Antibody substitutions against a phage gp6-like head-tail connector protein

The target is a phage gp6-like head-tail connector protein from Bacillota: MEDALILEKVKTALGVTGTYQDGTISFYIDEAKAYLKSAGIDQRVINSPASFGVIARGVADLWNYGSGSGQLSPYFKERAMQLSFEKGDGDV

The starting antibody Fv (heavy chain H: and light chain L:, each numbered sequentially; target residues take no prefix): VH: EVQLVQSGAEVKKPGESLKISCKGSGYTSTFGFFGWVRQMPGKGLEWMGIIYLAIEYARYSPSFQGQVTISADKSITTAYLQWSSLKASDTAMYYCARIDKDYGNAFAYWGQGTLVTVSS VL: DIVMTQTPLSSPVTLGQPASISCRSSQSVVDSSGDILLSWLQQRPGQPPRLLIYKASNRLSGVPDRFSGSGAGTDFTLKISRVEAEDVGVYYCMQSSNMTYTFGGGTKVEIK

All structures and binding outcomes here are computed predictions, and none has been measured.

Round 1 tries H:F33R, H:I55E and H:K101S, and predicted binding is reduced. Originally H:F33 rests against M81, S84 and F85, H:I55 against Y35, A39 and K77, and H:K101 against G88 and D89. The variant cannot be placed reliably, but putting charges into two largely nonpolar contacts is a plausible cost. The starting sequence remains the working design.

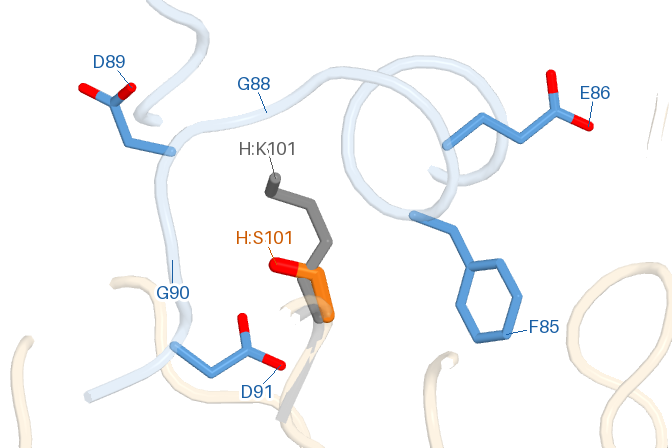
H:K101S near G88 and D89, with the variant laid onto the earlier pose; old side chains are gray, new ones orange and target residues blue. In every panel, a dashed line is a polar contact in that particular model; the discussion ignores those that don't recur across predictions.

Round 2 combines H:F31Y, H:I55L, H:I99V and L:M99L, leaving predicted binding essentially unchanged. H:Y31 still covers A39 and G40, H:L55 keeps the isoleucine's partners, and L:L99 takes over the methionine's contact with M81, Q82 and F85. The shorter H:V99 loses F85 and only grazes V92. These conservative swaps seem tolerated, but none is kept.

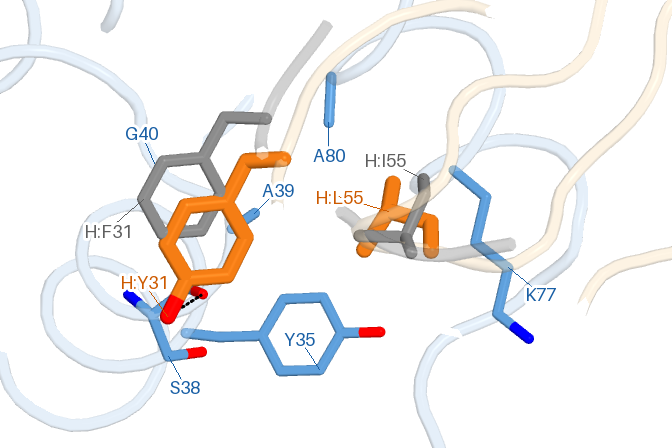
H:F31Y and H:I55L with Y35, A39, G40 and K77.

With H:S29F, H:Y52S and H:K101T in round 3, predicted binding is weaker. H:Y52 lies against A39, M81 and S84 and hydrogen bonds to S84 and the A39 backbone, while H:S29 and H:K101 meet the target's C-terminal loop. Serine probably cannot fill the tyrosine's space, although there is no dependable model of the new contacts. The set is dropped.

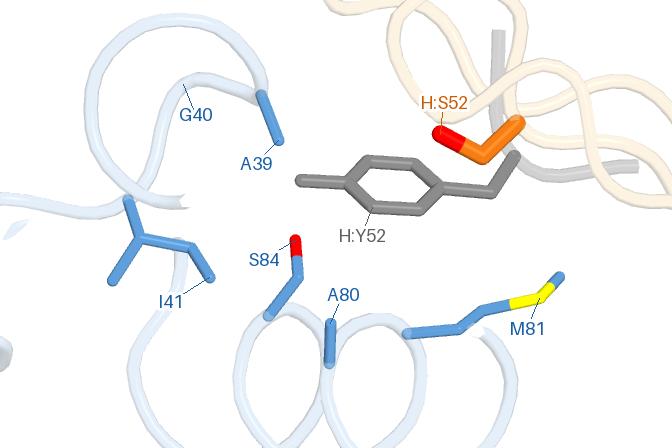
H:Y52S beside A39, M81 and S84.

Round 4 brings H:I55W, L:M99H and L:Y101F, and predicted binding is greatly reduced. Both original light-chain residues touch F85, and H:I55 sits among Y35, A39 and K77. Tryptophan may be too bulky there, or histidine too polar beside M81 and F85, but the variant's position is too uncertain to tell. The working design stands.

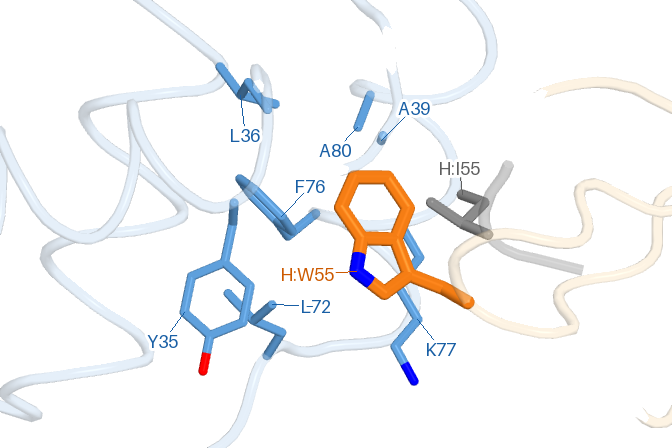
H:I55W among Y35, A39, K77 and A80.

In round 5, H:F34I, H:Y57Q and H:D100S leave predicted binding about the same. Glutamine retains the tyrosine's contact with M81 but gives up K77 and E78, suggesting that the ring is dispensable. H:S100 just reaches D91, and position H:34 has no steady contact either way. Nothing carries forward.

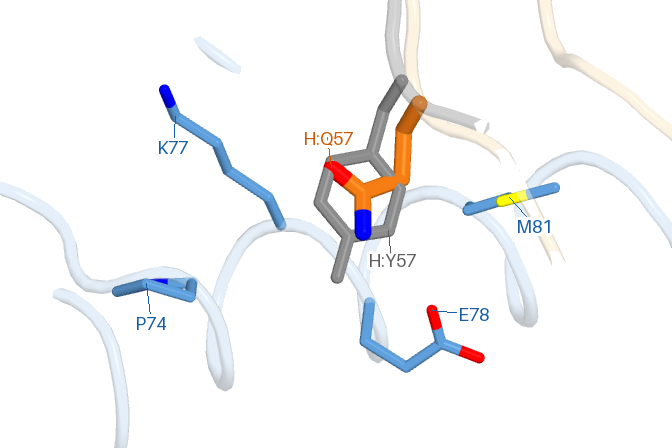
H:Y57Q with K77, E78 and M81.

Round 6 tests H:F33Y, H:Y57Q, H:D100S and H:F107L, and predicted binding is again unchanged. H:Y33 adds hydrogen bonds to S84 and the backbone of M81 and F85, and H:S100 forms one to D91. Meanwhile H:Q57 loses K77 and E78, and H:I50 loses M81. The gains may simply offset the losses, and the set is not adopted.

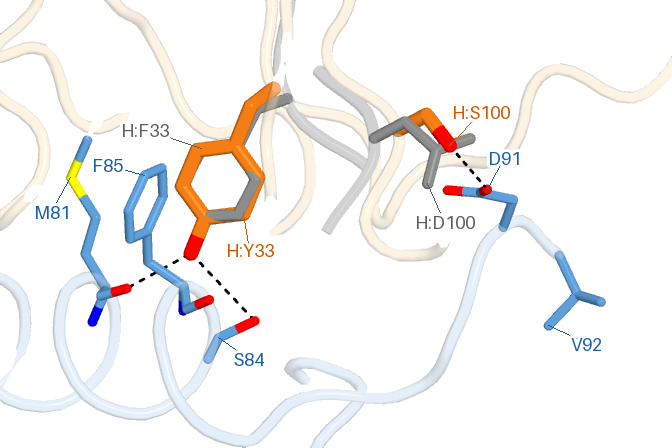
H:F33Y and H:D100S with M81, S84, F85 and D91.

For H:F33Y, H:Y57I, H:I99T and H:N105F in round 7, predicted binding is much weaker. In the working design, H:F33, H:I99 and H:N105 gather around F85, with the asparagine hydrogen bonding to its backbone. Phenylalanine's side chain cannot make that bond, and threonine is less hydrophobic than isoleucine. The cluster may be disrupted, though no reliable structure shows it, and the variant is discarded.

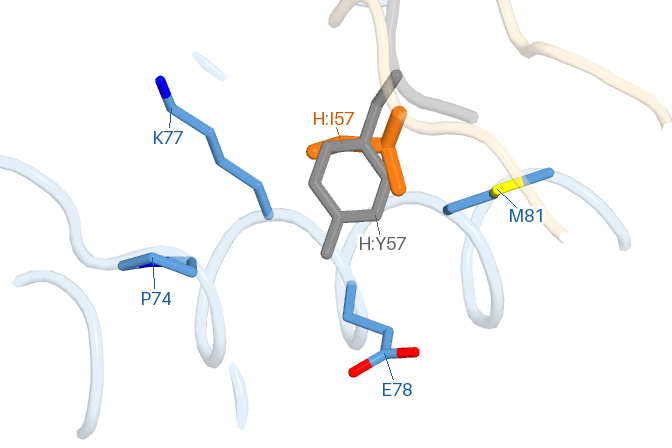
H:Y57I near P74, K77, E78 and M81.

Round 8 introduces H:Y27N, H:D100S and H:F107L, and predicted binding is improved. H:D100 has no steady partner, whereas serine hydrogen bonds to D91, and removing a negative charge near this acidic loop may help. H:N27 loses a faint touch on V92, and H:L107 makes no steady contact. Elsewhere H:Y57 gains P74 and H:K101 gains F85. Since H:D100S also appears in rounds 5 and 6 without a gain, it cannot take sole credit. All three substitutions enter the working design.

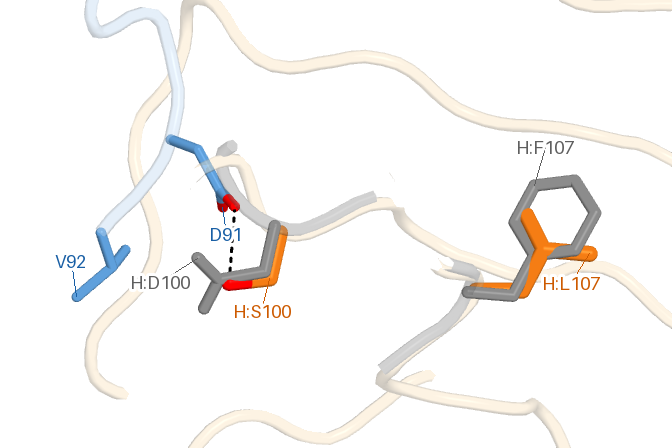
H:D100S and H:F107L, shown with D91 and V92.

Round 9 makes H:T30P, H:A54G, H:I55L and L:M99L, and predicted binding is stronger. H:L55 keeps A39 and K77 while trading Y35 for A80, H:G54 eases away from A39, and L:L99 keeps the methionine's partners. H:P30 has no steady contact. These shifts do not clearly explain the gain. Both leucines appear in the neutral round 2, so proline and glycine may help by shaping their loops. All four are carried forward.

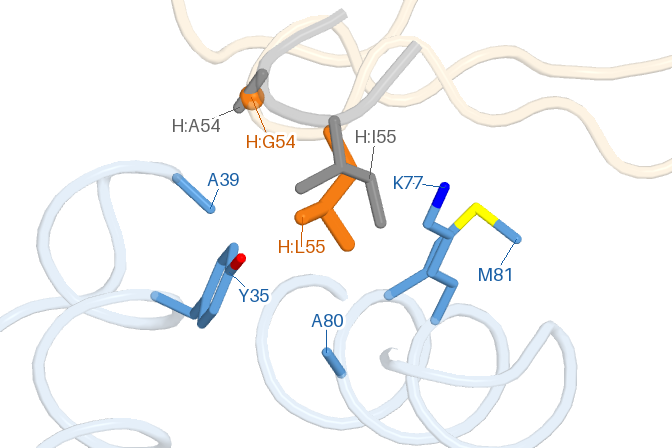
H:I55L and H:A54G with Y35, A39, K77 and A80.

With H:D102R, H:Y103R, L:D31N and L:N98T in round 10, predicted binding is improved. Where H:D102 only brushes G90 and D91, arginine lies against D91, forms a salt bridge with it and adds a hydrogen bond through its own backbone. H:R103 grazes D91, the light-chain contacts stay as they are, and H:K101 shifts a hydrogen bond from the F85 backbone to that of K87. Better charge matching with the acidic tail is the likely reason. The whole set joins the working design.

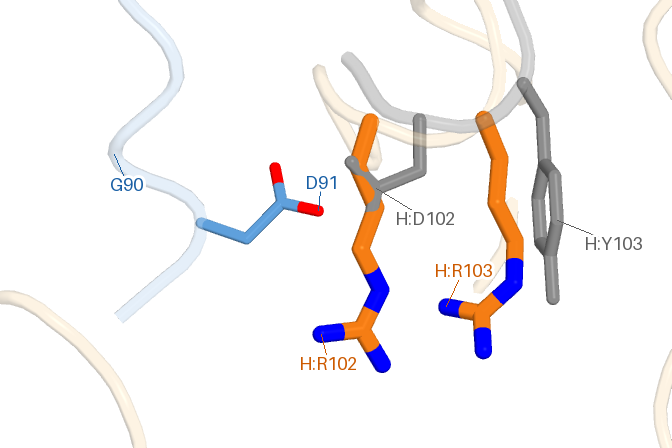
H:D102R and H:Y103R beside G90 and D91.

Round 11 tries H:Y57W, H:R59K and H:R103G, with predicted binding about level. Tryptophan exchanges E78 for P74 while holding K77 and M81, and lysine preserves the salt bridge to E78, so either positive residue seems to serve. Glycine loses the light touch on D91, and the neighboring residues' hydrogen bonds to D91 disappear. The working design stays put.

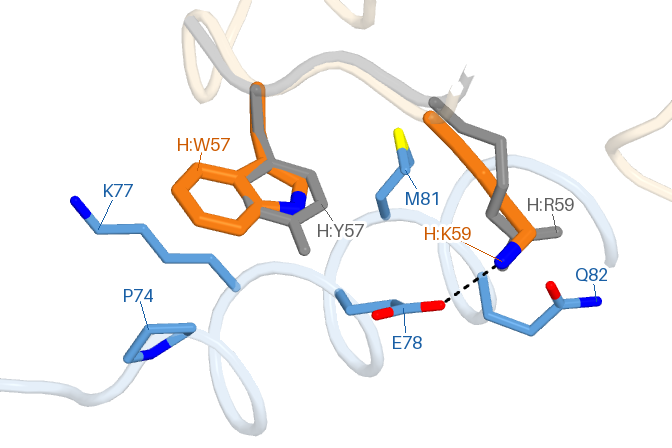
H:Y57W and H:R59K with P74, K77, E78 and M81.

In round 12, H:F31K, H:Y57Q, L:L99M and L:T100Q leave predicted binding unchanged. Lysine still spans A39 and G40, presumably using its aliphatic stretch, and hydrogen bonds to the S38 backbone. H:Q57 keeps M81 and hydrogen bonds to E78, L:M99 matches the leucine's contacts, and L:Q100 has no steady partner. None is retained.

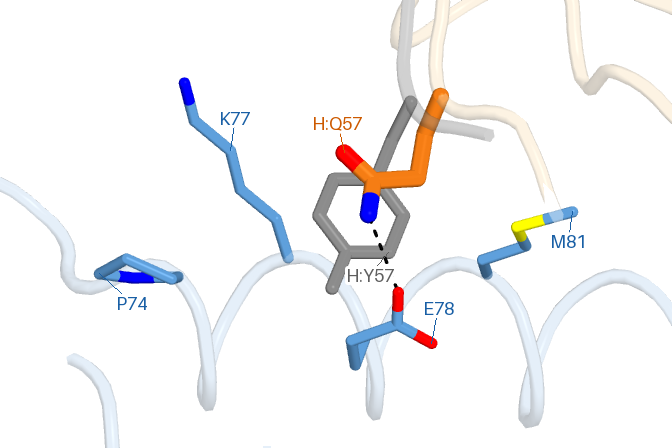
H:Y57Q beside K77, E78 and M81.

Round 13 combines H:F33H, H:Y52F, H:Y57R and H:R59F, and predicted binding is sharply reduced. H:F59 forfeits the E78 salt bridge, and both H:H33 and H:R57 lose M81, although the histidine hydrogen bonds to S84. H:F52 stays against M81 and S84 without the tyrosine's hydrogen bonds. Uncovering M81 while removing the charge pair probably contributes, and the set is rejected.

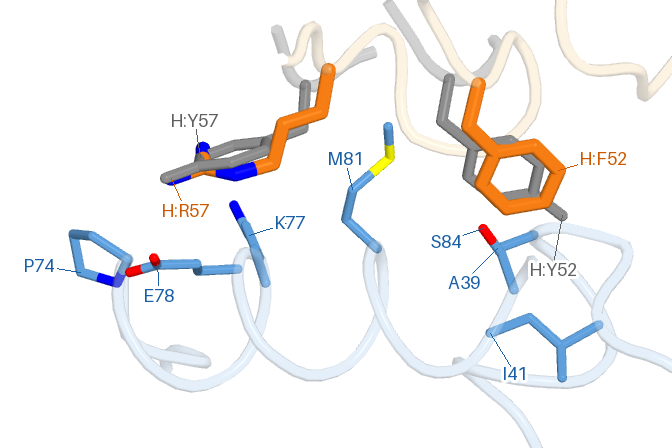
H:Y52F and H:Y57R with I41, K77, E78, M81 and S84.

After H:F31L, H:L55F, H:K101N and L:L99M in round 14, predicted binding is weaker. H:K101 hydrogen bonds to the backbone of S84 and K87 and also meets G90 and D91, whereas the shorter, neutral asparagine only rests against G88. H:L31 and L:M99 keep their partners, and H:F55 trades Y35 and M81 for I41 and K77. Losing the lysine is a likely cause, though H:I99 also leaves F85. The working design is kept.

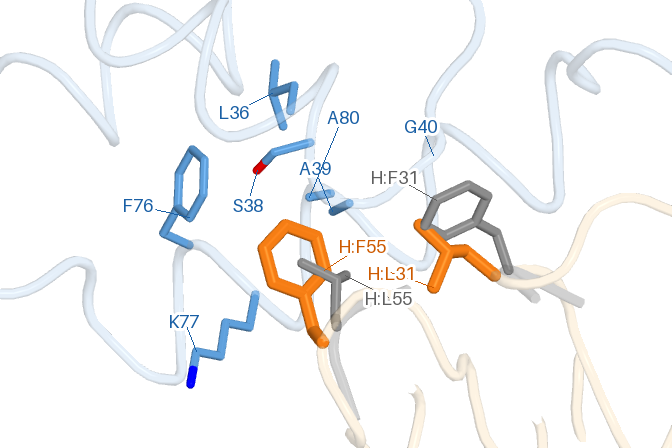
H:L55F and H:F31L near A39, G40, K77 and A80.

Round 15 tests H:F31L, H:F33W, H:G54R and H:Y57T, and predicted binding is reduced. H:R54 now lies against A39 and G40, which H:L31 no longer holds, and H:T57 keeps only M81. H:W33 retains the phenylalanine's partners, but H:Y52 loses M81 and its hydrogen bond to S84, perhaps through crowding by the larger side chains. These substitutions are set aside.

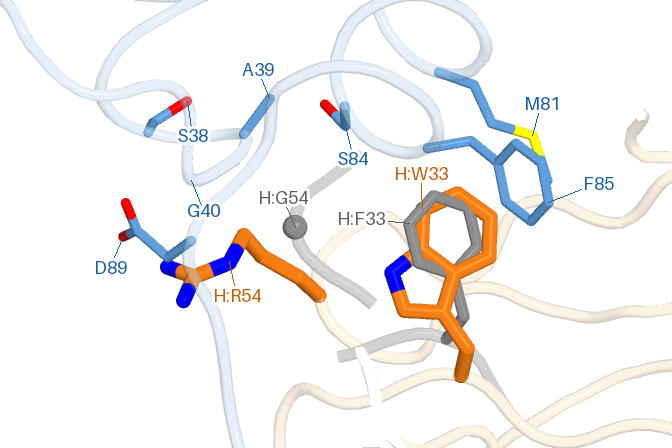
H:F33W and H:G54R with A39, G40, M81, S84 and F85.

With H:F31M, H:L55F and L:L99W in round 16, predicted binding holds steady. Methionine covers A39 and G40, and L:W99 keeps M81 and F85 but not Q82. H:F55 gives up M81 and reaches L36, F76 and K77. This wider contact may be balanced by lost hydrogen bonds from H:Y52 to S84 and from H:R102 to D91. The set is not taken up.

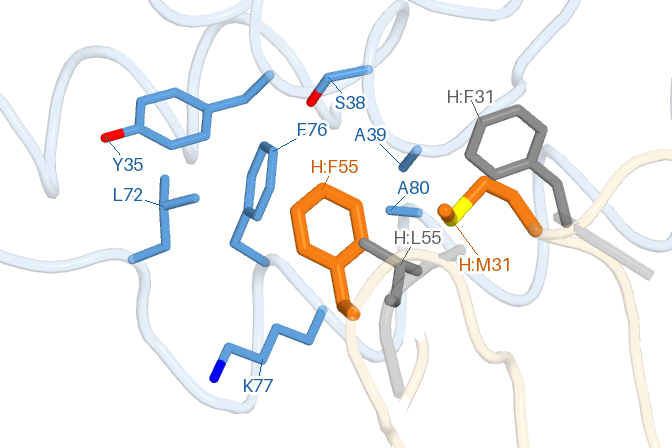
H:L55F and H:F31M among Y35, A39, F76, K77 and A80.

Round 17 brings H:S29I, H:F31Y, H:Y52F and L:L99I, and predicted binding is essentially unchanged. H:F52 lacks the tyrosine's hydrogen bonds but sits against I41, M81 and S84. That suggests the ring matters more than the hydroxyl, and that round 13 owes its drop mainly to other changes. H:Y31 keeps A39 and G40, H:I29 only skims the tail, and L:I99 loses Q82. Nothing is adopted.

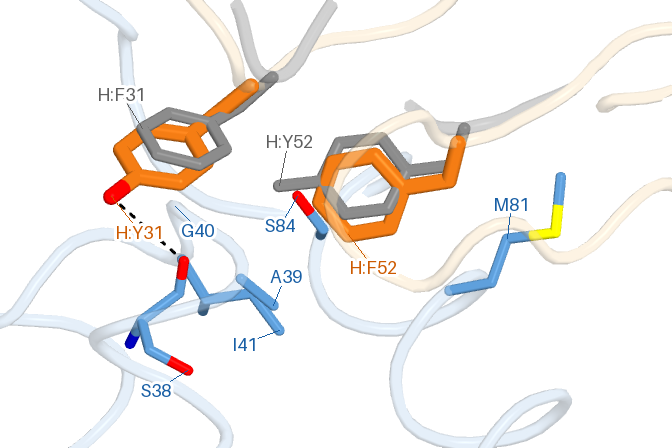
H:Y52F and H:F31Y with A39, G40, I41, M81 and S84.

In round 18, H:N27W, H:K101A and L:S96L give weaker predicted binding. Tryptophan makes firmer contact with V92, and position L:96 remains at the edge of F85. H:A101 touches G88 and keeps its main-chain hydrogen bond to D91, but loses the bonds to the S84 and K87 backbone. As in round 14, the missing lysine is the likeliest explanation, and the variant is dropped.

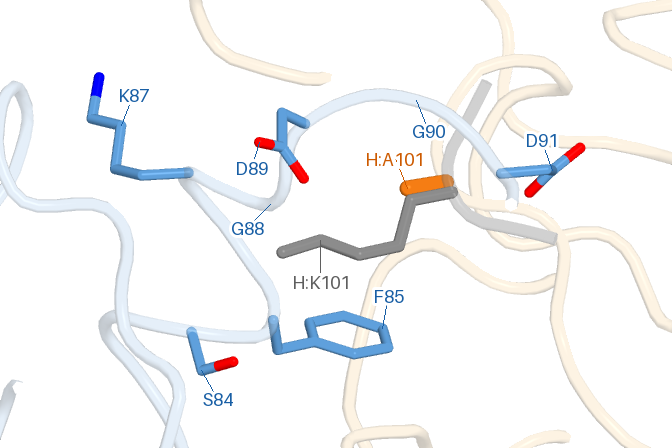
H:K101A with S84, K87, G88 and D91.

The best design overall is the working design from round 10, with far stronger predicted binding than the start and a moderately confident modelled interface. It carries H:Y27N, H:T30P, H:A54G, H:I55L, H:D100S, H:D102R, H:Y103R, H:F107L, L:D31N, L:N98T and L:M99L.

Its sequence is: VH: EVQLVQSGAEVKKPGESLKISCKGSGNTSPFGFFGWVRQMPGKGLEWMGIIYLGLEYARYSPSFQGQVTISADKSITTAYLQWSSLKASDTAMYYCARISKRRGNALAYWGQGTLVTVSS VL: DIVMTQTPLSSPVTLGQPASISCRSSQSVVNSSGDILLSWLQQRPGQPPRLLIYKASNRLSGVPDRFSGSGAGTDFTLKISRVEAEDVGVYYCMQSSTLTYTFGGGTKVEIK

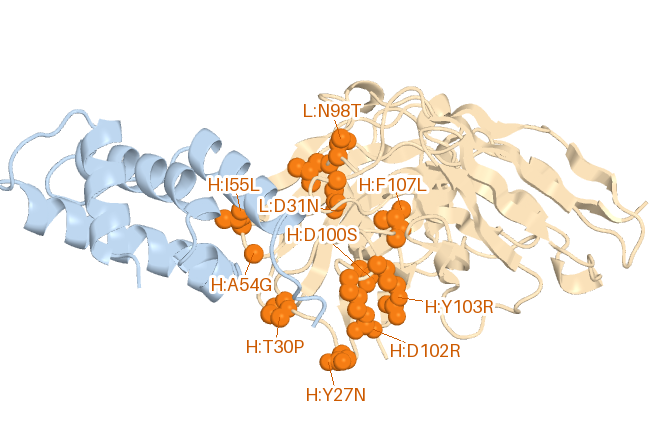
The final complex, with the target pale blue, the binder pale orange and side chains that differ from the start as orange spheres.

Because every round changes several residues, preferences at single positions are inferences. The predictions favor a hydrophobic surface around the target's helical M81 and F85, built from H:F33, an aromatic ring at H:52, H:I99, L:Y101 and a nonpolar residue at L:99, with H:N105 bonding to the F85 backbone. Near Y35 and A39, they favor leucine or isoleucine at H:55 beside a small H:54. Position H:31 is permissive, and H:57 accepts tyrosine, tryptophan or glutamine.

Around that core, the predictions favor positive charge: arginine or lysine at H:59 for E78, lysine at H:101 for the backbone of S84 and K87, and arginine at H:102, with a neutral H:S100, for D91. They argue against acidic residues facing the target's tail, charged or very bulky side chains at H:33 and H:55, and a small residue at H:52. They also disfavor replacing H:K101, since every variant without it has weaker predicted binding.